Point mutations in an antibody Fv modeled against flavodoxin

Target, a bacterial flavodoxin: MYVVYWSATGNTEAMANAVGEGIGADAKVVPVSEVSVADVKGEDKLALGCPAMGAEVIEEEEMEPFIAELEGCCSGKKLVLFGSYDWGDGEWMRSWKDRMEAAGAVIVEEPVICNNEPDDAGLAQCKALGEALANA

Starting Fv: VH: QVQLVQSGAEVKKPGASVKVSCKASGYNVTYYYLNWVRQAPGQGLEWMGWITYPGGRADYAQKVQGRVTMTADTSTSTAYMDLRSLRSDDTAVYYCARLYHGDITIRMDVWGQGTTVTVSS VL: DIVMTQTPLSLSVTPGQPASISCKSSQSLLASSGRNRLYWYLQKPGQPPQLLIYEASNRASGVPDRFSGSGSGTDFTLKISRVEAEDVGIYYCMQLYNKRGTFGQGTKVEIK

Predicted structure:
Amino acid sequence: MYVVYWSATGNTEAMANAVGEGIGADAKVVPVSEVSVADVKGEDKLALGCPAMGAEVIEEEEMEPFIAELEGCCSGKKLVLFGSYDWGDGEWMRSWKDRMEAAGAVIVEEPVICNNEPDDAGLAQCKALGEALANA
Amino acid sequence: QVQLVQSGAEVKKPGASVKVSCKASGYNVTYYYLNWVRQAPGQGLEWMGWITYPGGRADYAQKVQGRVTMTADTSTSTAYMDLRSLRSDDTAVYYCARLYHGDITIRMDVWGQGTTVTVSS
Amino acid sequence: DIVMTQTPLSLSVTPGQPASISCKSSQSLLASSGRNRLYWYLQKPGQPPQLLIYEASNRASGVPDRFSGSGSGTDFTLKISRVEAEDVGIYYCMQLYNKRGTFGQGTKVEIK
Repeated sequence: MYVVYWSATGNTEAMANAVGEGIGADAKVVPVSEVSVADVKGEDKLALGCPAMGAEVIEEEEMEPFIAELEGCCSGKKLVLFGSYDWGDGEWMRSWKDRMEAAGAVIVEEPVICNNEPDDAGLAQCKALGEALANA
Repeated sequence: QVQLVQSGAEVKKPGASVKVSCKASGYNVTYYYLNWVRQAPGQGLEWMGWITYPGGRADYAQKVQGRVTMTADTSTSTAYMDLRSLRSDDTAVYYCARLYHGDITIRMDVWGQGTTVTVSS
Repeated sequence: DIVMTQTPLSLSVTPGQPASISCKSSQSLLASSGRNRLYWYLQKPGQPPQLLIYEASNRASGVPDRFSGSGSGTDFTLKISRVEAEDVGIYYCMQLYNKRGTFGQGTKVEIK
């Protein structure tokens, strides 16, 4: 089960690792640069992580192309979403959730967001998110 | 070079509307907020709102809510500010300004040259 | 909305002398990252505003080192160590703690 993420400062990477802990032994935590849509298109379940960037959107050069392609083959897939932000009010995650649902994906739990470095409570929420995906 | 170039000066009568354009060059507009700020003669700077290029999401200052519409055309890299039901106290220089949001830094760094709008009877 | 208050509103300075401008916000501008979302602009006569200082203390590209910013939370200061004729204009503080940026009233700096 893939946990695909993009991270600049390591905050979203720490969240991805915690999601992977919640999934358990089947978890494959990988940066988006190291995976293709072809690698995940056969999977029933997927975890996706990206911080807020730019005008509160997902990262433009690596994550955006991956997500745009995934939209073509994610109908019926069970997803969880997560990420960190430094500035704003969570708009990137609300828009990202809506976008994936419009493509036919099933968002299993409310996305987990953390303001900057995830604290112990934030990492526990990420682990719970991974558990929810594994049991979905 | 990163540039914002605005449309020319406008003279309007009370009750009319005005549409100011702001054309961006030298950067990817989809990654930035575009803000509008105005300055009445002899007065300070007043934030009017922002818009995004994809999706056309906008938020407006309370003082102009209901009279302003901000739009953006990604294909031409041009944003627009349409102010309706003009009053004499809308006489101002109108600026567009981009908001840079990097990974850990935020700033409003590039401004247009300004567009003078005069509302007189 | 966050209210920004500048003092003084006007300042007349002999060339070569220092100047200091205060900006106070109605709430803390300190983000959880430790960054202060406070900005200083200079508007020279007949020009659009230009960014001088971002995030309280960082000089924007091309800004001379006689300009410095300091402060945290609700109290901020812009200092000009030696005022030059080209520094004439109106100085504004502005916050971006949230997406609804707000400006101080401005401080007009003139040469005596």

The site consisted mostly of flavodoxin loops, around Ala8 and Thr9, from Pro51 to Glu60, at Asp86 and Trp87, and at Asn116. It combined several acidic side chains with an accessible tryptophan and stretches of exposed backbone. Target residues carry no prefix, while antibody residues are marked H: (heavy) or L: (light) and numbered sequentially along each chain. All structures and effects on binding were estimated by modeling, and none has been tested experimentally. Each variant was made from, and compared with, the working design, meaning the best one up to that point.

H:Y33K, in CDR-H1, came out behind the starting design in the prediction. The tyrosine had rested against Ala55 and Trp87 and hydrogen-bonded to Glu56, and with lysine the antibody could not be placed reliably. A positive charge might seem suited to Glu56, but a flexible chain probably could not replace the ring's flat packing surface.

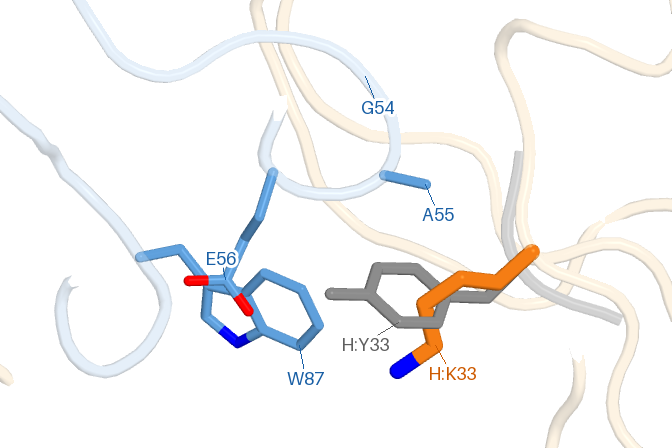
H:Y33K laid onto the earlier pose, with the old side chain gray, the new one orange, and target residues Gly54, Ala55, Glu56 and Trp87 blue. These views use one predicted model apiece and draw its polar contacts as dashes; the description keeps to bonds found in a majority of the models.

L:K99P, in CDR-L3, was predicted to be neutral and was not kept. Proline preserved the lysine's contact with Trp87 but gave up salt bridges to Glu56 and Asp89, and L:Ser33 lost its hydrogen bond to Asp86. New contacts from CDR-H3 to Gly54, Asp86 and the Ala8 backbone may have offset those losses.

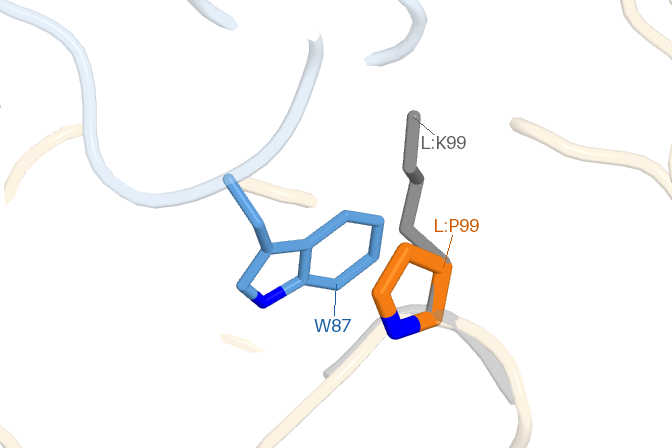
L:K99P beside Trp87, with the old binder laid onto the new pose.

H:P54V, in CDR-H2, left predicted binding about the same and was set aside. Neither proline nor valine made lasting contact with the target, so the exchange had little to act on.

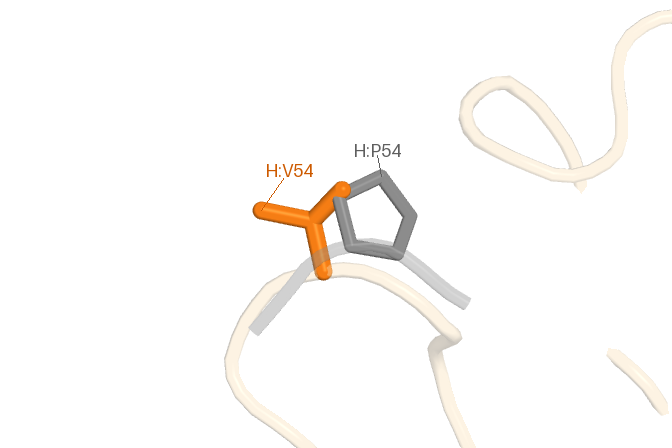
H:P54V, with no target residue near enough to be drawn.

L:S33G, in CDR-L1, was predicted to be harmless but brought no gain, and serine stayed. Its hydroxyl had hydrogen-bonded to Asp86, whereas glycine only grazed Asn116. That bond therefore appeared dispensable.

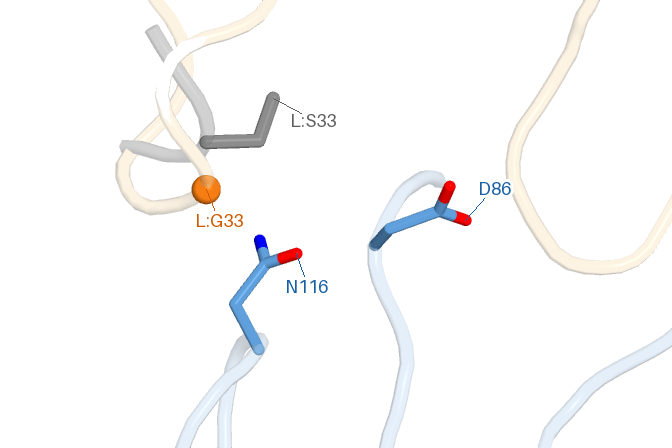
L:S33G with Asp86 and Asn116.

With L:R37Y, also in CDR-L1, the Fv came out level in the prediction, and the working design stood. Arginine's salt bridge to Asp86 gave way to a tyrosine that bonded to the Asp86 backbone and leaned on Trp87. L:Arg35 and H:His101 both picked up Asp86, while salt bridges to Glu91 and Asp89 and the L:Ser33 hydrogen bond disappeared. The gains and losses seem to have cancelled.

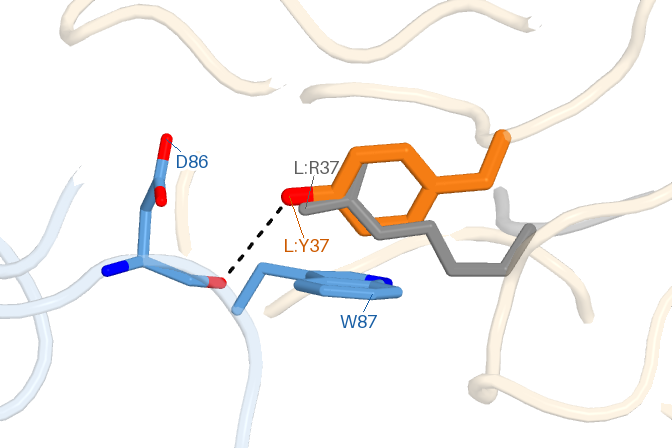
L:R37Y with Asp86 and Trp87.

H:I106R, in CDR-H3, was predicted to be deleterious. Isoleucine had been one of several side chains surrounding Trp87, and the arginine variant had no dependable modeled binding position. Despite the acidic residues nearby, this spot probably called for a compact, nonpolar partner for the indole ring.

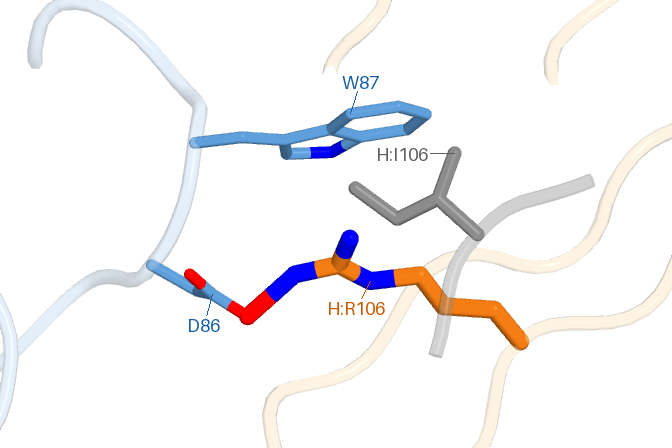
H:I106R near Asp86 and Trp87.

L:N98T, in CDR-L3, made no appreciable difference to predicted binding, and the starting design remained in place. Asparagine and threonine each only brushed Trp87. Elsewhere, the bond from L:Ser33 to Asp86 and the salt bridge from L:Lys99 to Asp89 were lost at no evident cost.

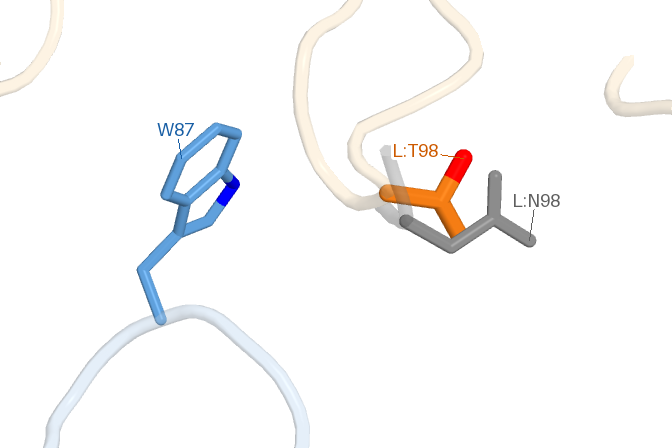
L:N98T next to Trp87.

H:D103E, in CDR-H3, gave stronger predicted binding and became the working design. Aspartate had simply lain against Ala8. Glutamate hydrogen-bonded to the backbone of Ala8 and Thr9 and to the Thr9 side chain, and packed against Thr9 and Pro51. The charge was unchanged, so reach was the likely cause: an extra methylene could carry the carboxylate into a loop where backbone amides and a hydroxyl can donate hydrogen bonds. The backbone of L:Tyr97 also gained a bond to Trp87.

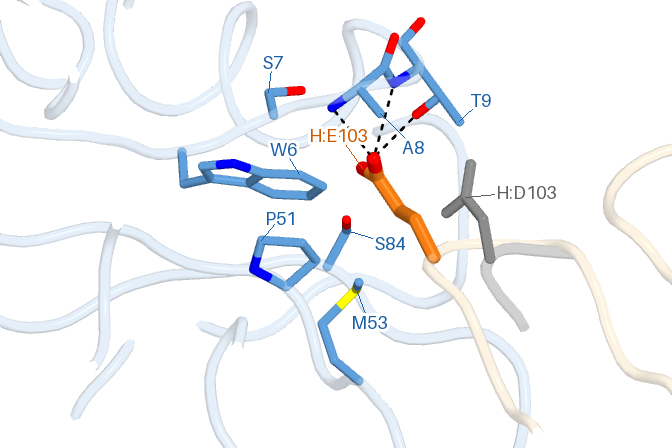
H:D103E among target residues including Ala8, Thr9 and Pro51.

H:Y33R made the new working design less likely to bind, by the model. It removed the tyrosine that touched Ala55, Glu56 and Trp87, and no convincing complex emerged. As with lysine, the chance of pairing with Glu56 apparently did not make up for the aromatic ring.

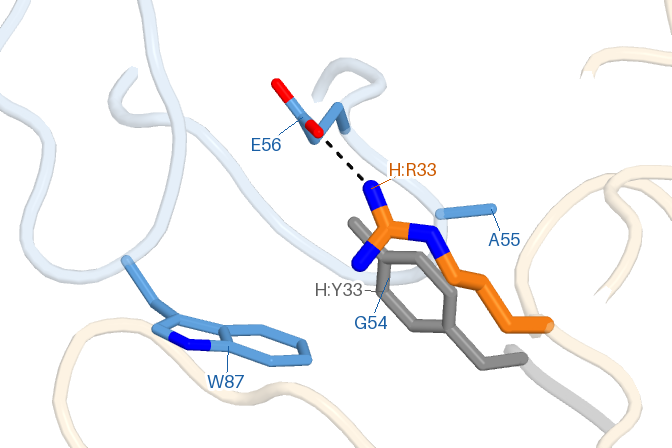
H:Y33R with Gly54, Ala55, Glu56 and Trp87.

L:K99P, now made alongside H:Glu103, came out far ahead in the prediction and was carried forward. Proline again held on to Trp87 and gave up the salt bridge to Glu56. H:His101 traded packing against Gly54 for packing and a hydrogen bond with Asp86, and H:Tyr100 settled against Gly54. Hydrogen bonds from L:Ser32 to Asn115 and from the L:Leu96 backbone to Trp87 were lost. Proline restricts the backbone and may have favored a fit that paid off once H:Glu103 anchored CDR-H3. Whatever the mechanism, the same mutation had been neutral with aspartate there, so its value depended on the background.

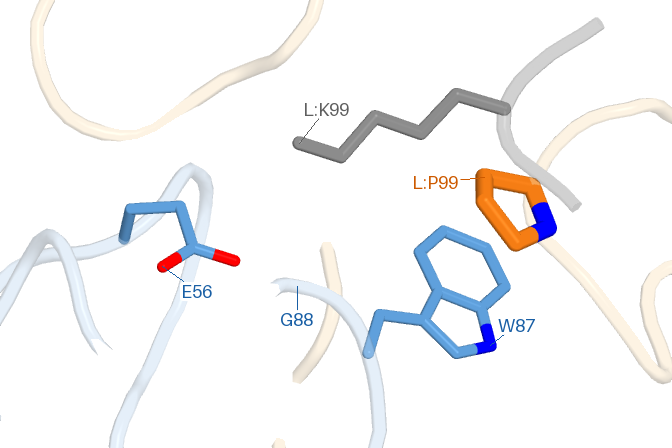
L:K99P with Glu56, Trp87 and Gly88.

H:G55Y, in CDR-H2, was predicted to be neutral and was not adopted. Glycine had made no consistent contact, while tyrosine reached Glu91 and Ser95. Laying a ring on these polar residues at the edge of the site apparently added contact without adding much stability.

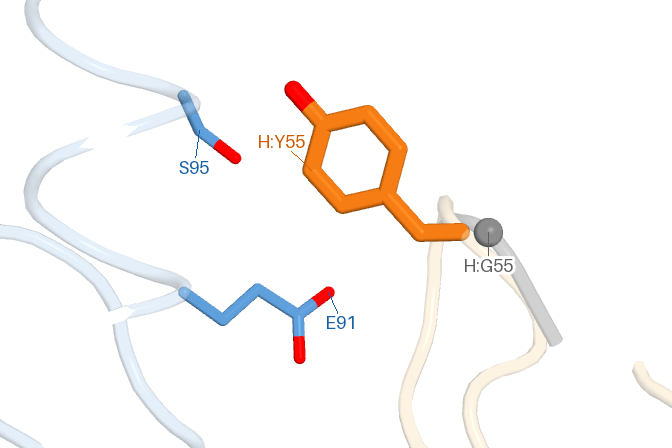
H:G55Y beside Glu91 and Ser95.

H:Y32D, in CDR-H1, was predicted to be very harmful. The tyrosine had only skimmed Ala55, yet with aspartate the arrangement of the complex became uncertain. So slight a contact did not explain the result. The ring may have supported the loop carrying H:Tyr31 and H:Tyr33, or the new negative charge may have been repelled by the acidic target.

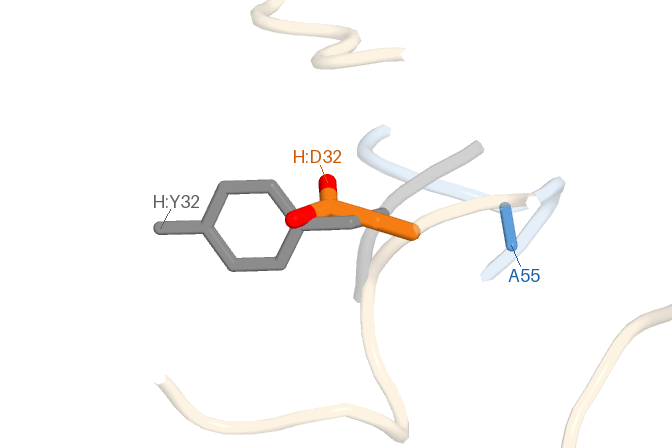
H:Y32D near Ala55.

After H:Y33I, predicted binding was much weaker. Isoleucine still packed against Gly54, Ala55 and Trp87 but could not hydrogen-bond to Glu56. The backbone bond between H:Tyr31 and Ala55 also went, as did the contact of H:Tyr100 with Gly54, and new packing elsewhere did not compensate. Together with the lysine and arginine variants, this suggested that the position needed tyrosine's combination of a flat ring and a hydroxyl.

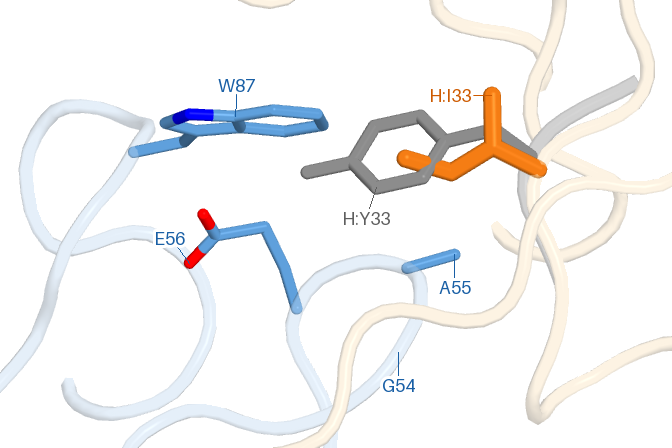
H:Y33I with Gly54, Ala55, Glu56 and Trp87.

H:H101R, in CDR-H3, fell far behind in the prediction. Histidine had packed against Asp86 and Trp87 and hydrogen-bonded to Asp86. Arginine kept the backbone bond to Gly54 and the Trp87 packing, and added a salt bridge to Glu56, a bond to the Trp87 backbone and packing against Ala52 and Gly54. However, it left Asp86, while L:Leu96 came off Trp87 and H:Tyr100 off Gly54. The longer side chain probably found its new partners at the expense of the surrounding fit.

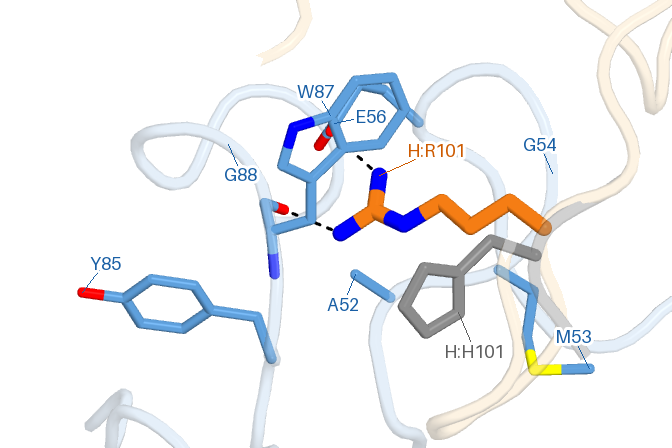
H:H101R among target residues including Ala52, Gly54, Glu56 and Trp87.

L:N98T, made this time with H:Glu103 and L:Pro99 present, was predicted to be beneficial and joined the working design. Both side chains touched Trp87 only lightly and no other contact changed, so the contacts offered no explanation. One possibility is that the branched threonine helped shape CDR-L3 once its neighbor was proline.

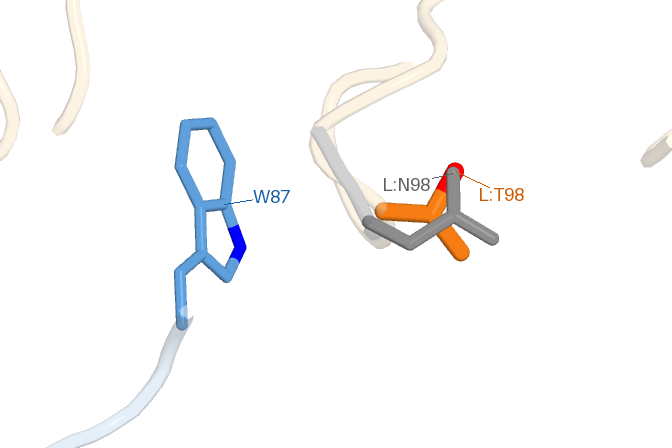
L:N98T with Trp87.

H:H101G weakened predicted binding. Glycine retained the backbone bond to Gly54 but had no side chain to meet Asp86 or Trp87, and L:Leu96 again lost Trp87. H:Glu103 exchanged its bonds to the Ala8 and Thr9 backbone for bonds to Asn11 and Ala52, suggesting that the loop had shifted. Since a larger and a smaller residue both did poorly, histidine's fit against Asp86 and Trp87 seemed to matter.

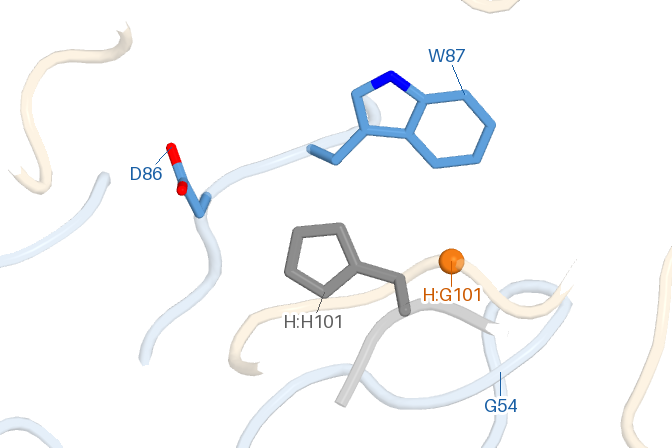
H:H101G with Gly54, Asp86 and Trp87.

L:S32G, in CDR-L1, left the Fv much less likely to bind, by the model. Serine had both touched and hydrogen-bonded to Asn116, whereas glycine had no stable hold on the target. H:His101 also lost its bond to Asp86, which formed a salt bridge with L:Arg37 instead. Unlike its neighbor L:Ser33, this serine appeared to secure one edge of the interface, though glycine's added flexibility may also have contributed.

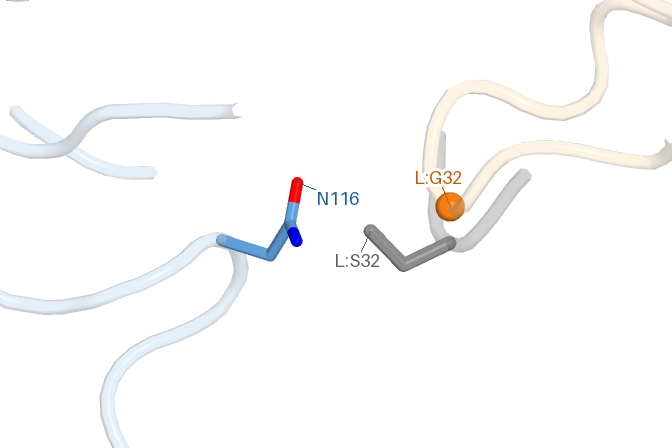
L:S32G beside Asn116.

The best design overall carried H:D103E, L:K99P and L:N98T. It came out far ahead of the start in the prediction, and its interface was modeled with confidence.

Final Fv: VH: QVQLVQSGAEVKKPGASVKVSCKASGYNVTYYYLNWVRQAPGQGLEWMGWITYPGGRADYAQKVQGRVTMTADTSTSTAYMDLRSLRSDDTAVYYCARLYHGEITIRMDVWGQGTTVTVSS VL: DIVMTQTPLSLSVTPGQPASISCKSSQSLLASSGRNRLYWYLQKPGQPPQLLIYEASNRASGVPDRFSGSGSGTDFTLKISRVEAEDVGIYYCMQLYTPRGTFGQGTKVEIK

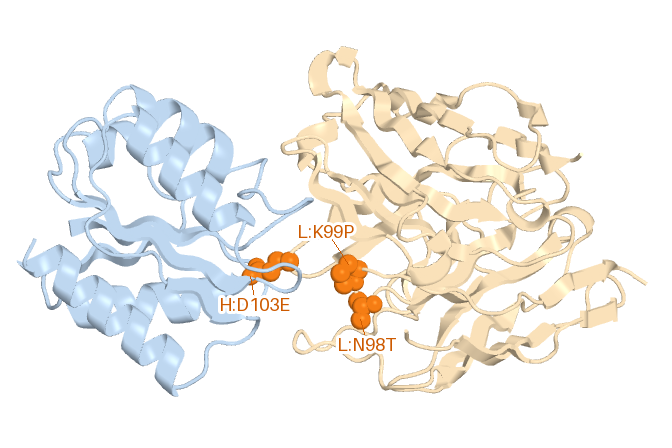
The whole final complex, with flavodoxin pale blue, the Fv pale orange and the side chains that differ from the start as orange spheres.

The predictions favored a binder that surrounded Trp87 with aromatic and nonpolar side chains, here H:Tyr33, H:Leu99, H:His101, H:Ile106, L:Leu96 and L:Pro99. Around that center they favored well-placed hydrogen bonds: tyrosine at H:33 for Glu56, histidine at H:101 for Asp86, serine at L:32 for Asn116, and glutamate at H:103, long enough to engage Ala8 and Thr9. Backbone bonds from H:Tyr31 and H:His101 held Ala55 and Gly54. Tyrosine at H:32 and threonine at L:98 were preferred despite little direct contact, and the benefits of L:Pro99 and L:Thr98 appeared only with the earlier accepted mutations in place.

The predictions argued against adding positive charge simply because the target was acidic, since basic residues at H:33, H:101 and H:106 all came out behind. They also disfavored aspartate at H:32, isoleucine at H:33, and glycine at H:101 or L:32. Salt bridges and extra bulk at the rim seemed to count for less than a close fit around Trp87 and polar groups of suitable length in the loops beside it.